# Reading the interface between a minibinder and MMAB

The target is corrinoid adenosyltransferase MMAB.

Target sequence: MGRGFKQGRGTGDSGKSSLFNNERRWKDDDTFMAIGNTDELSSLLGVCRELAVQDNIPDLIEVLTRLQCCLQDIGAHLATPPQTSEKKKSMTFVDTAMVEWIHAEIDRFGDQLPPIKQFILSGGGALSSHLQYARAVCRRAERSVVPLVRAEEADPQAMKFLNRMSDLLFVLGRYACMRNGNEELTYLRPDTFVNQKWERKKL

Starting binder: MKITIDELNDWFNESLDEIEQEVIDNDGLSEEELKELAKQLKEKIKEYGKEGEISQIKVQIFFFNAQEFFLDLGVDVDFFE

Predicted structure:
């Protein structure tokens, strides 16, 4: 699929970009918003993976790498509108095994964590904090896929994957916090905001 | 240990019943508003299970996400005692 020259070069400056089937649309089209959000999510996982390298947590490095590969496949699917040829569609389908894999990974990492005893805040070190940030970015990516699924322009499995992925990122954030020996912060709603002491709660 | 989707739904309803009156009194929601918000969460319960079963960690994630949902809307619930 390597071409030295894209059809529509320069048209990105006018607010339109090409899709896999050479269809041109505005850059703020729902399809391009979903692709851009997925790309941003993958880029943020790259930051998380480098932090996992620095923290020497090899199972996080592995799972984050696999997530980025899944996001590449989802991005390619989102770039493949339903009017595309059956050959191109077969090249970019979303495998239900990806959703099944995430279900298993949530359990695999989650079973190592202490129970949640109170609502926790984002934090617990740089890696954990970025993983929880990635969770928020993932939820935004999921929301941007919803209109495509409603319009039957994207496979619901892509939306289901992103939905499950946000829960996996929550679990991975807690896991990183635990592996680094950091403490989770808990939510406290005071009767009055003034003179309230903020306390970290050890898990 | 796993539970069914129906069991989680029942557990969530019981948890809502335990906090419902305090939430209504303290956060200014009508009973109908609380039930409508809860309905949105119940519709998502099946997403936590595979083939009708939900693992213990996914049950905890559901209740965390449910509390987050209410807190984001300014409703101060606590599903974790």
């Amino acid at each position: 699929m390597g071409r030295g020259f894209k059809q529509g070069r320069g048209t990105g400056d006018s607010g339109k970009s090409s899709l896999f089937n050479n269809e041109r649309r505005w850059k703020d089209d729902d399809t391009f918003m979903a692709i851009g959000n997925t790309d941003e999510l993958s880029s943020l996982l790259g930051v998380c993976r480098e932090l996992a390298v620095q923290d020497n947590i090899p199972d996080l490095i592995e799972v984050l790498t696999r997530l980025q590969c899944c996001l590449q496949d989802i991005g390619a699917h989102l770039a493949t509108p339903p009017q595309t040829s059956e050959k191109k569609k077969s090249m970019t389908f979303v495998d239900t095994a990806m959703v099944e894999w995430i279900h298993a990974e949530i359990d695999r990492f989650g079973d190592q964590l202490p129970p949640i005893k109170q609502f926790i805040l984002s934090g617990g070190g740089a890696l954990s904090s970025h993983l929880q940030y990635a969770r928020a970015v993932c939820r935004r990516a999921e929301r941007s896929v919803v209109p495509l699924v409603r319009a039957e322009e994207a496979d619901p499995q892509a939306m289901k994957f992103l939905n499950r992925m946000s829960d996996l990122l929550f679990v991975l954030g807690r896991y990183a916090c635990m592996r680094n020996g950091n403490e989770e912060l808990t939510y406290l709603r005071p009767d009055t905001f003034v003179n309230q002491k903020w306390e970290r709660k050890k898990l | 240990m796993k539970i069914t989707i129906d069991e989680l739904n029942d557990w969530f309803n019981e948890s809502l019943d335990e906090i419902e009156q305090e939430v209504i009194d303290n956060d200014g929601l009508s009973e109908e508003e609380l039930k409508e918000l809860a309905k949105q969460l119940k519709e998502k319960i099946k997403e936590y299970g595979k083939e009708g079963e939900i693992s213990q960690i996914k049950v905890q994630i559901f209740f965390f996400n449910a509390q987050e949902f209410f807190l984001d809307l300014g409703v101060d619930v606590d599903f974790f005692e």

All structures and binding effects described here are computed predictions, not measurements.

## Helices 2 and 3 and the binder's tail

Round 1. Judge the variant carrying E47W and F80Y: does predicted binding drop?

Result: No, it holds about steady. In binder helix 2, W47 trades the glutamate's hydrogen bond to target N163 for packing against M159, K160 and N163. In the tail loop, Y80 keeps the contacts with target I116 and K117 and adds Q118. The extra packing brings no net benefit, so the starting design remains the parent, the best design so far and the one that receives the next change.

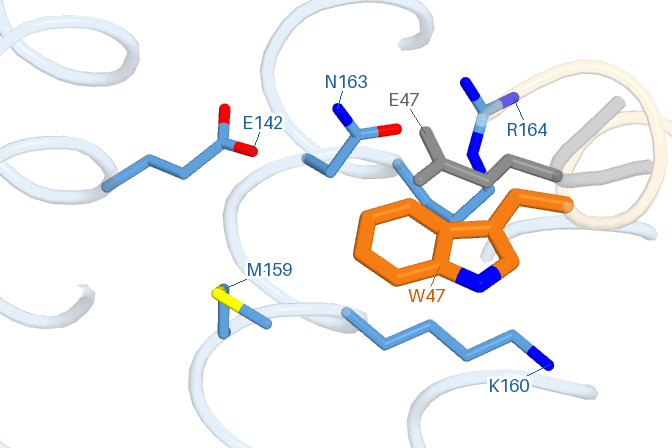
E47W near target M159, K160, N163 and R164, with the old side chain gray, the new one orange and target residues blue. Here and below, any dashes link polar atoms that lie close in one sampled model; the text counts only contacts that most of the models share.

Round 2. Does L71V disrupt the binder's association with the target?

Result: No, modelled association is essentially unaffected. The shorter side chain in helix 3 still touches target Y187 but no longer reaches F119, while binder helix 1 picks up contacts with target H103 and R164. The parent keeps L71.

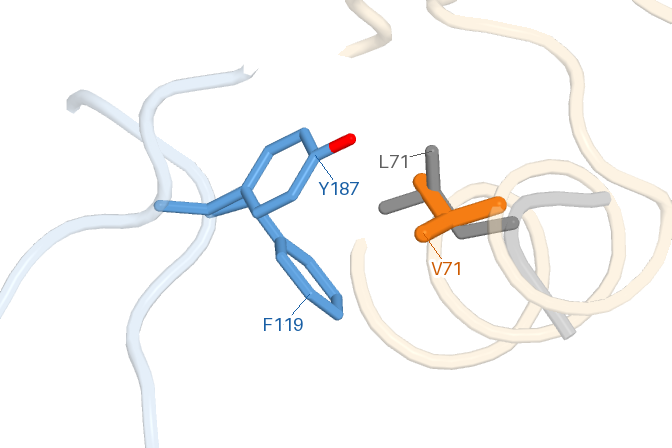
L71V beside target F119 and Y187.

Round 3. How would F64I and E68W together alter the interaction?

Result: They are predicted to weaken it. In helix 3, I64 retains target F119 and F170 but exchanges I120 for I116. Binder W68 still meets target F119 but cannot form the glutamate's salt bridges to R135 and R139, and the binder shifts position. The lost charge pairing is a plausible cause, though this round cannot separate the changes. Both are dropped.

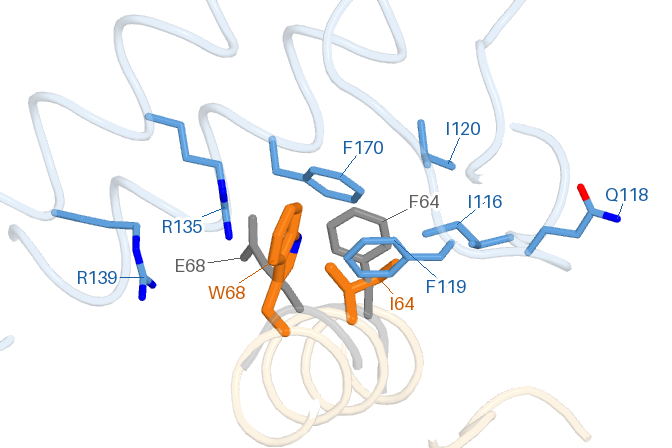
F64I and E68W among target I116, F119, I120, R135, R139 and F170.

## Helix 1 and the region around target F119

Round 4. Is binding preserved in the L8I variant?

Result: Preserved and improved, according to the prediction. Neither side chain at this helix 1 position makes a lasting target contact. Nearby, however, binder I5 now rests against target H103, and binder D6 gains a hydrogen bond to H103 and a salt bridge to K160, although binder E47 and I57 lose some contact. Isoleucine may adjust how helix 1 sits, bringing its neighbors into play. L8I joins the parent.

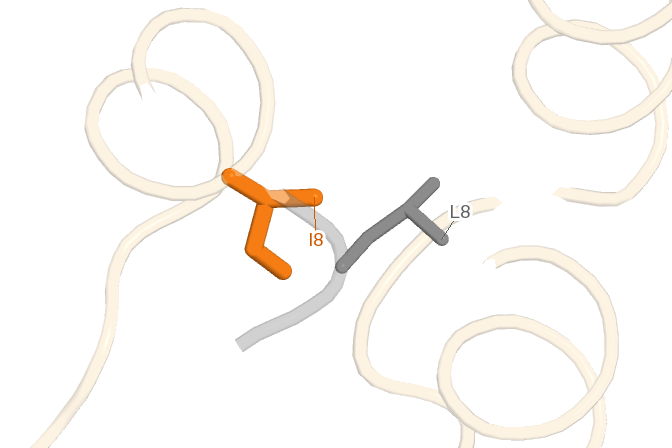
L8I, with the old binder laid onto the new pose and no target residue close enough to draw.

Round 5. If the parent acquires F64W, which way does binding move?

Result: Downward, in the model. Binder F64 lies against the hydrophobic target residues F119, I120 and F170. Tryptophan keeps these, reaches target R135 and hydrogen-bonds to the I120 backbone. The contacts do not explain the decline, though the larger ring may fit less comfortably. F64 stays.

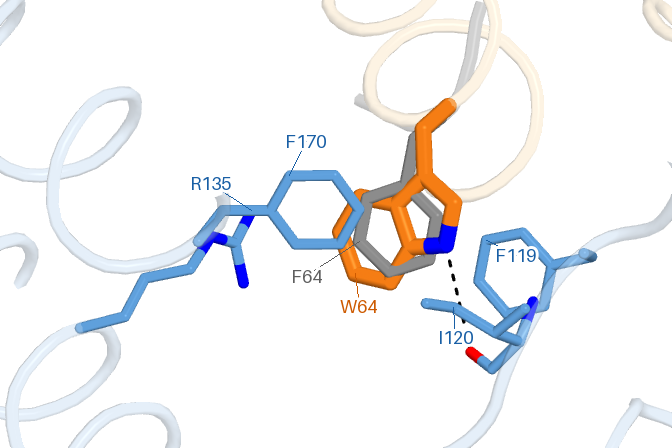
F64W among target F119, I120, R135 and F170.

Round 6. For D76L, what is the direction of any change in binding?

Result: Sharply downward: predicted binding deteriorates greatly. In the parent, tail residue D76 lies against target R189; with leucine, the binder cannot be placed reliably. Aspartate may suit the nearby positive charge or support the loop's shape, but there is no dependable structure to check this against. D76 stays.

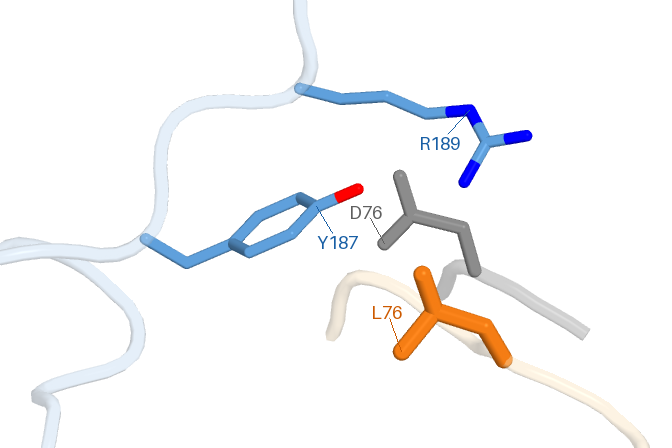
D76L near target Y187 and R189.

Round 7. Judge the I61V variant: does binding drop?

Result: No, computed binding stays about level. In helix 3, I61 touches target D167 and V171, whereas the shorter valine reaches only D167. The site seems to tolerate a slightly smaller hydrophobic group, but the parent keeps I61.

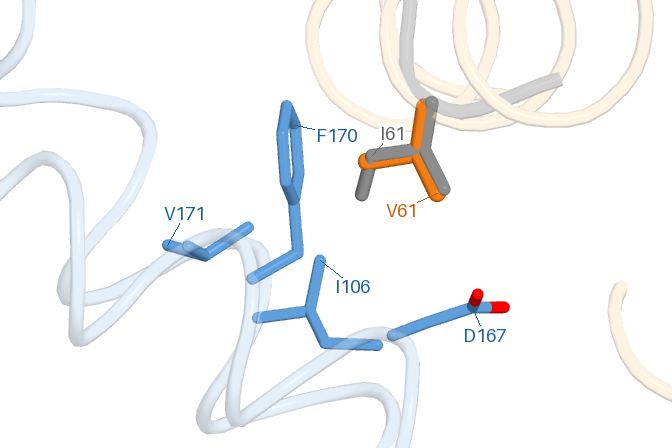
I61V near target I106, D167, F170 and V171.

Round 8. Does N9V disrupt association with the target?

Result: No, association is predicted to be much the same. Asparagine and valine at this helix 1 position both lean against target R164, suggesting that this contact needs no polar group. Elsewhere, binder F80 loses touch with target F119. The change is not kept.

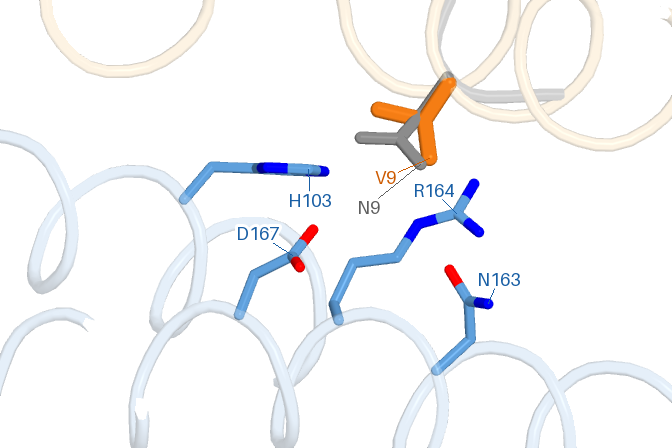
N9V near target H103, N163, R164 and D167.

Round 9. How would E68Y alter the interaction?

Result: It is expected to weaken it. Binder E68 both touches target F119 and forms a salt bridge with R135. Tyrosine preserves only the F119 contact, which suggests that a neutral ring cannot stand in for the negative charge. E68 stays.

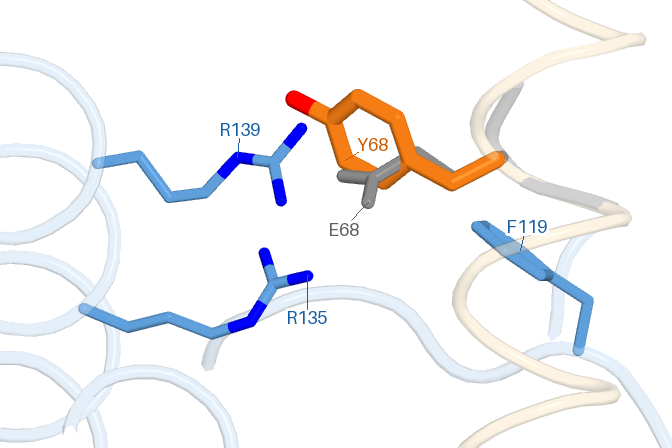
E68Y beside target F119, R135 and R139.

Round 10. Is binding preserved with E68V?

Result: No, predicted binding is greatly reduced. Valine also retains target F119 and forfeits the R135 salt bridge, while contacts change at binder I57, F64 and F80. Charge loss alone cannot explain why it fares worse than tyrosine; valine's short reach and low preference for helices may add to the cost. The parent is unchanged.

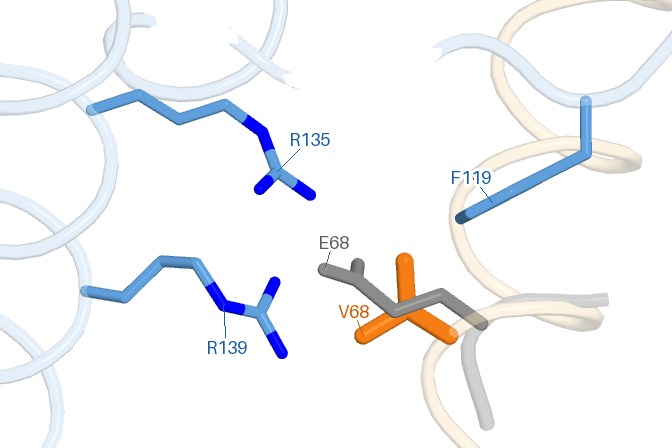
E68V beside target F119, R135 and R139.

## The start of helix 3 and the tail loop

Round 11. Suppose the parent acquires I57A and K58N: which way does binding move?

Result: Upward, the prediction says. Binder I57 touches target G110 and D111, while the smaller alanine touches only G110. At binder position 58, lysine's packing against target H103 and I106 gives way to asparagine's hydrogen bonds with D107 and R164.

Elsewhere, binder N9 gains a hydrogen bond to target N163 and binder F64 reaches target R135, while binder D6 and D10 lose their salt bridges to target R164. Shorter side chains may let helix 3 settle closer, although neither change is tested alone. Both enter the parent.

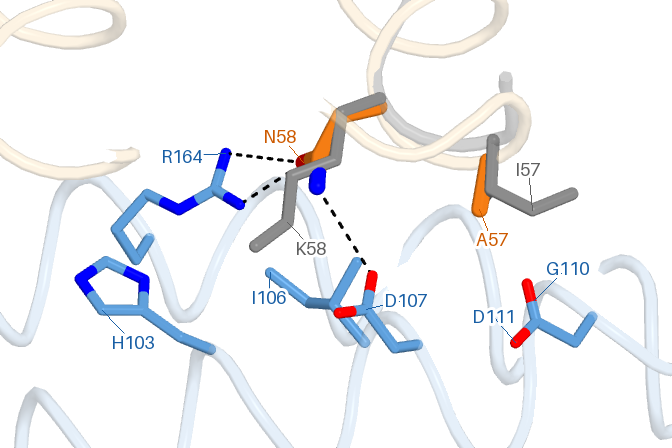
I57A and K58N facing target H103, I106, D107, G110, D111 and R164.

Round 12. For F80Q, in which direction does binding shift, if at all?

Result: Downward: modelled binding deteriorates. The binder's F80 ring lies along the target loop from I116 through F119, whereas glutamine meets only I116 and K117. Binder F64 and D76 also lose target R135 and R189, respectively. A broad ring probably covers this loop better than a flexible amide, consistent with the tyrosine tolerated alongside E47W in round 1. F80 stays.

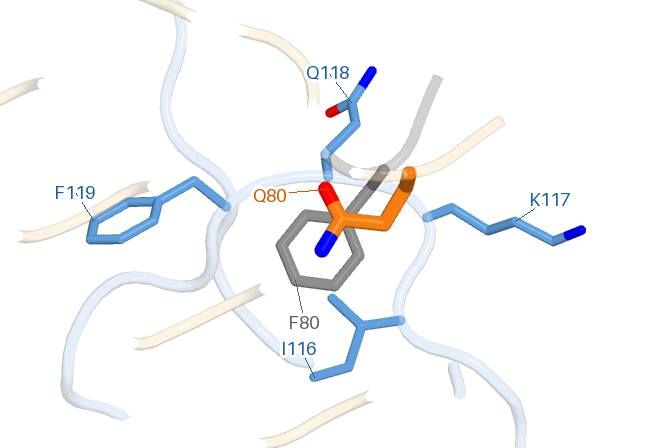
F80Q along target I116, K117, Q118 and F119.

Round 13. Judge the N58M variant: does binding drop?

Result: Yes, it is predicted to drop. Methionine touches target I106 but gives up the hydrogen bonds to D107 and R164, and binder N9 loses its bond to target N163. With binder A57 held constant, this comparison suggests that asparagine's polar bonds are worth more here than hydrophobic packing. N58 stays.

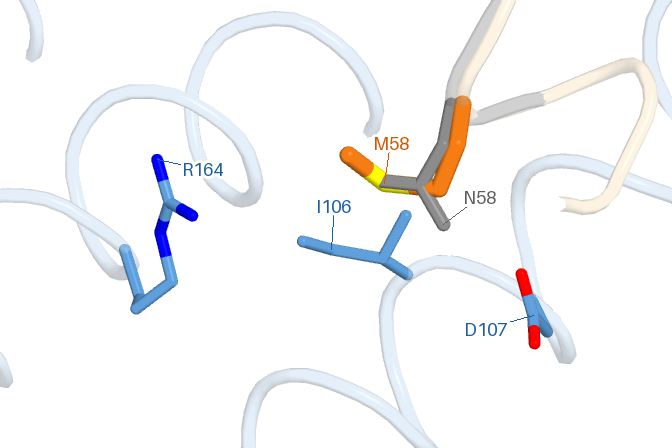
N58M near target I106, D107 and R164.

Round 14. Do N9D and A57Y together disrupt association?

Result: Yes, severely, in the model. Binder D9 loses the asparagine's contacts with target N163 and R164. Binder Y57 extends beyond target G110 to I116 and V171 and hydrogen-bonds to R174, but the binder moves, and its I5, D10 and N13 lose their target partners.

A bulky ring may push the binder out of position, or the new charge may suit position 9 poorly. Either way, added local contacts can accompany a poorer interface overall. Neither change is kept.

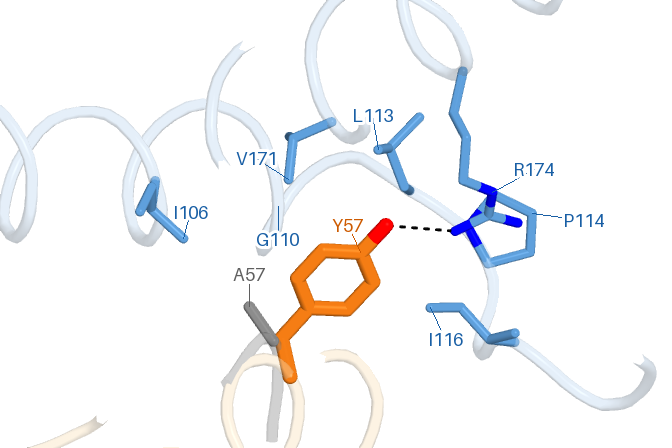
A57Y among target residues including G110, I116, V171 and R174.

## Helix 2 and the far end of helix 3

Round 15. How would K35E alter the interaction?

Result: It is predicted to make little difference. This helix 2 position has no persistent target contact with either charge, which probably explains the tolerance. Binder F64 loses touch with target R135 without evident cost. The parent keeps K35.

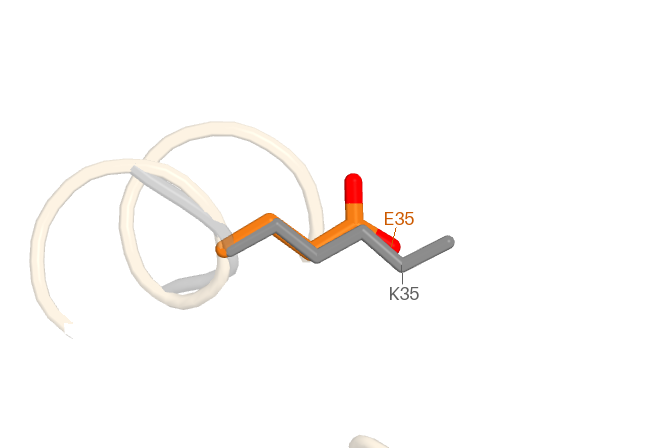
K35E, with no target residue close enough to draw.

Round 16. Is binding preserved with E68D and L71R?

Result: No, computed binding falls steeply, and no trustworthy arrangement of the complex emerges. In the parent, E68 pairs with target R135 and R139, and binder L71 sits against target F119 and Y187. Aspartate may be too short for those salt bridges, while arginine brings positive charge to a hydrophobic contact near target arginines. Either or both could be responsible, and both are dropped.

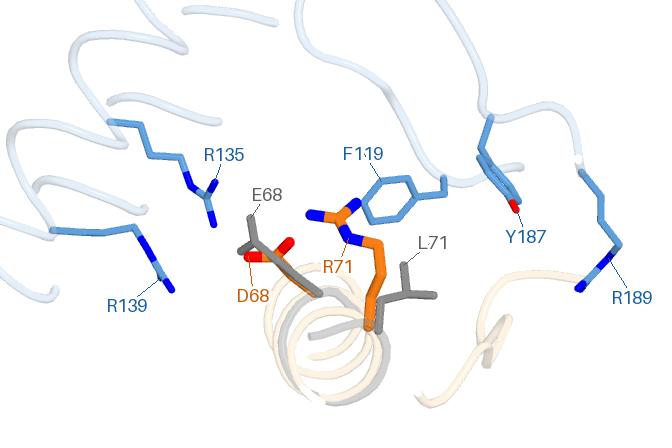
E68D and L71R near target F119, R135, R139, Y187 and R189.

## The whole interface

The best design carries L8I, I57A and K58N. It is predicted to bind far better than the starting design, and its interface is modelled with confidence.

Final binder: MKITIDEINDWFNESLDEIEQEVIDNDGLSEEELKELAKQLKEKIKEYGKEGEISQANVQIFFFNAQEFFLDLGVDVDFFE

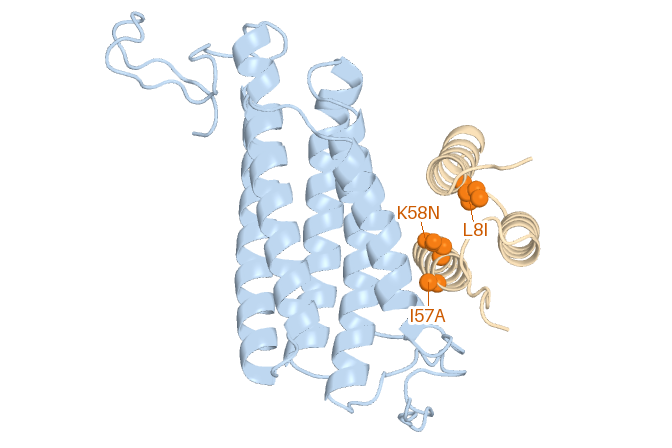
The final complex, with the target pale blue, the binder pale orange and the side chains from L8I, I57A and K58N as orange spheres.

The predictions favor a binder centered on helix 3, with small A57 against target G110 and polar N58 bonding to target D107 and R164. Binder position 61 accepts isoleucine or valine, and F64 suits the target patch of F119, I120 and F170. Binder E68 supplies a long acidic side chain for target R135 and R139, while position 71 accepts leucine or valine. Binder S55, Q60 and N65 add hydrogen bonds, though they are never varied.

Around that helix, the predictions favor binder D76 beside target R189 and an aromatic residue at 80 along the target's I116 to F119 loop. They also favor binder I8, which may help present helix 1 to target H103 and K160.

They argue against neutral replacements at binder position 68, tryptophan at 64, methionine at 58, leucine at 76 and glutamine at 80, and against combining N9D with A57Y or E68D with L71R.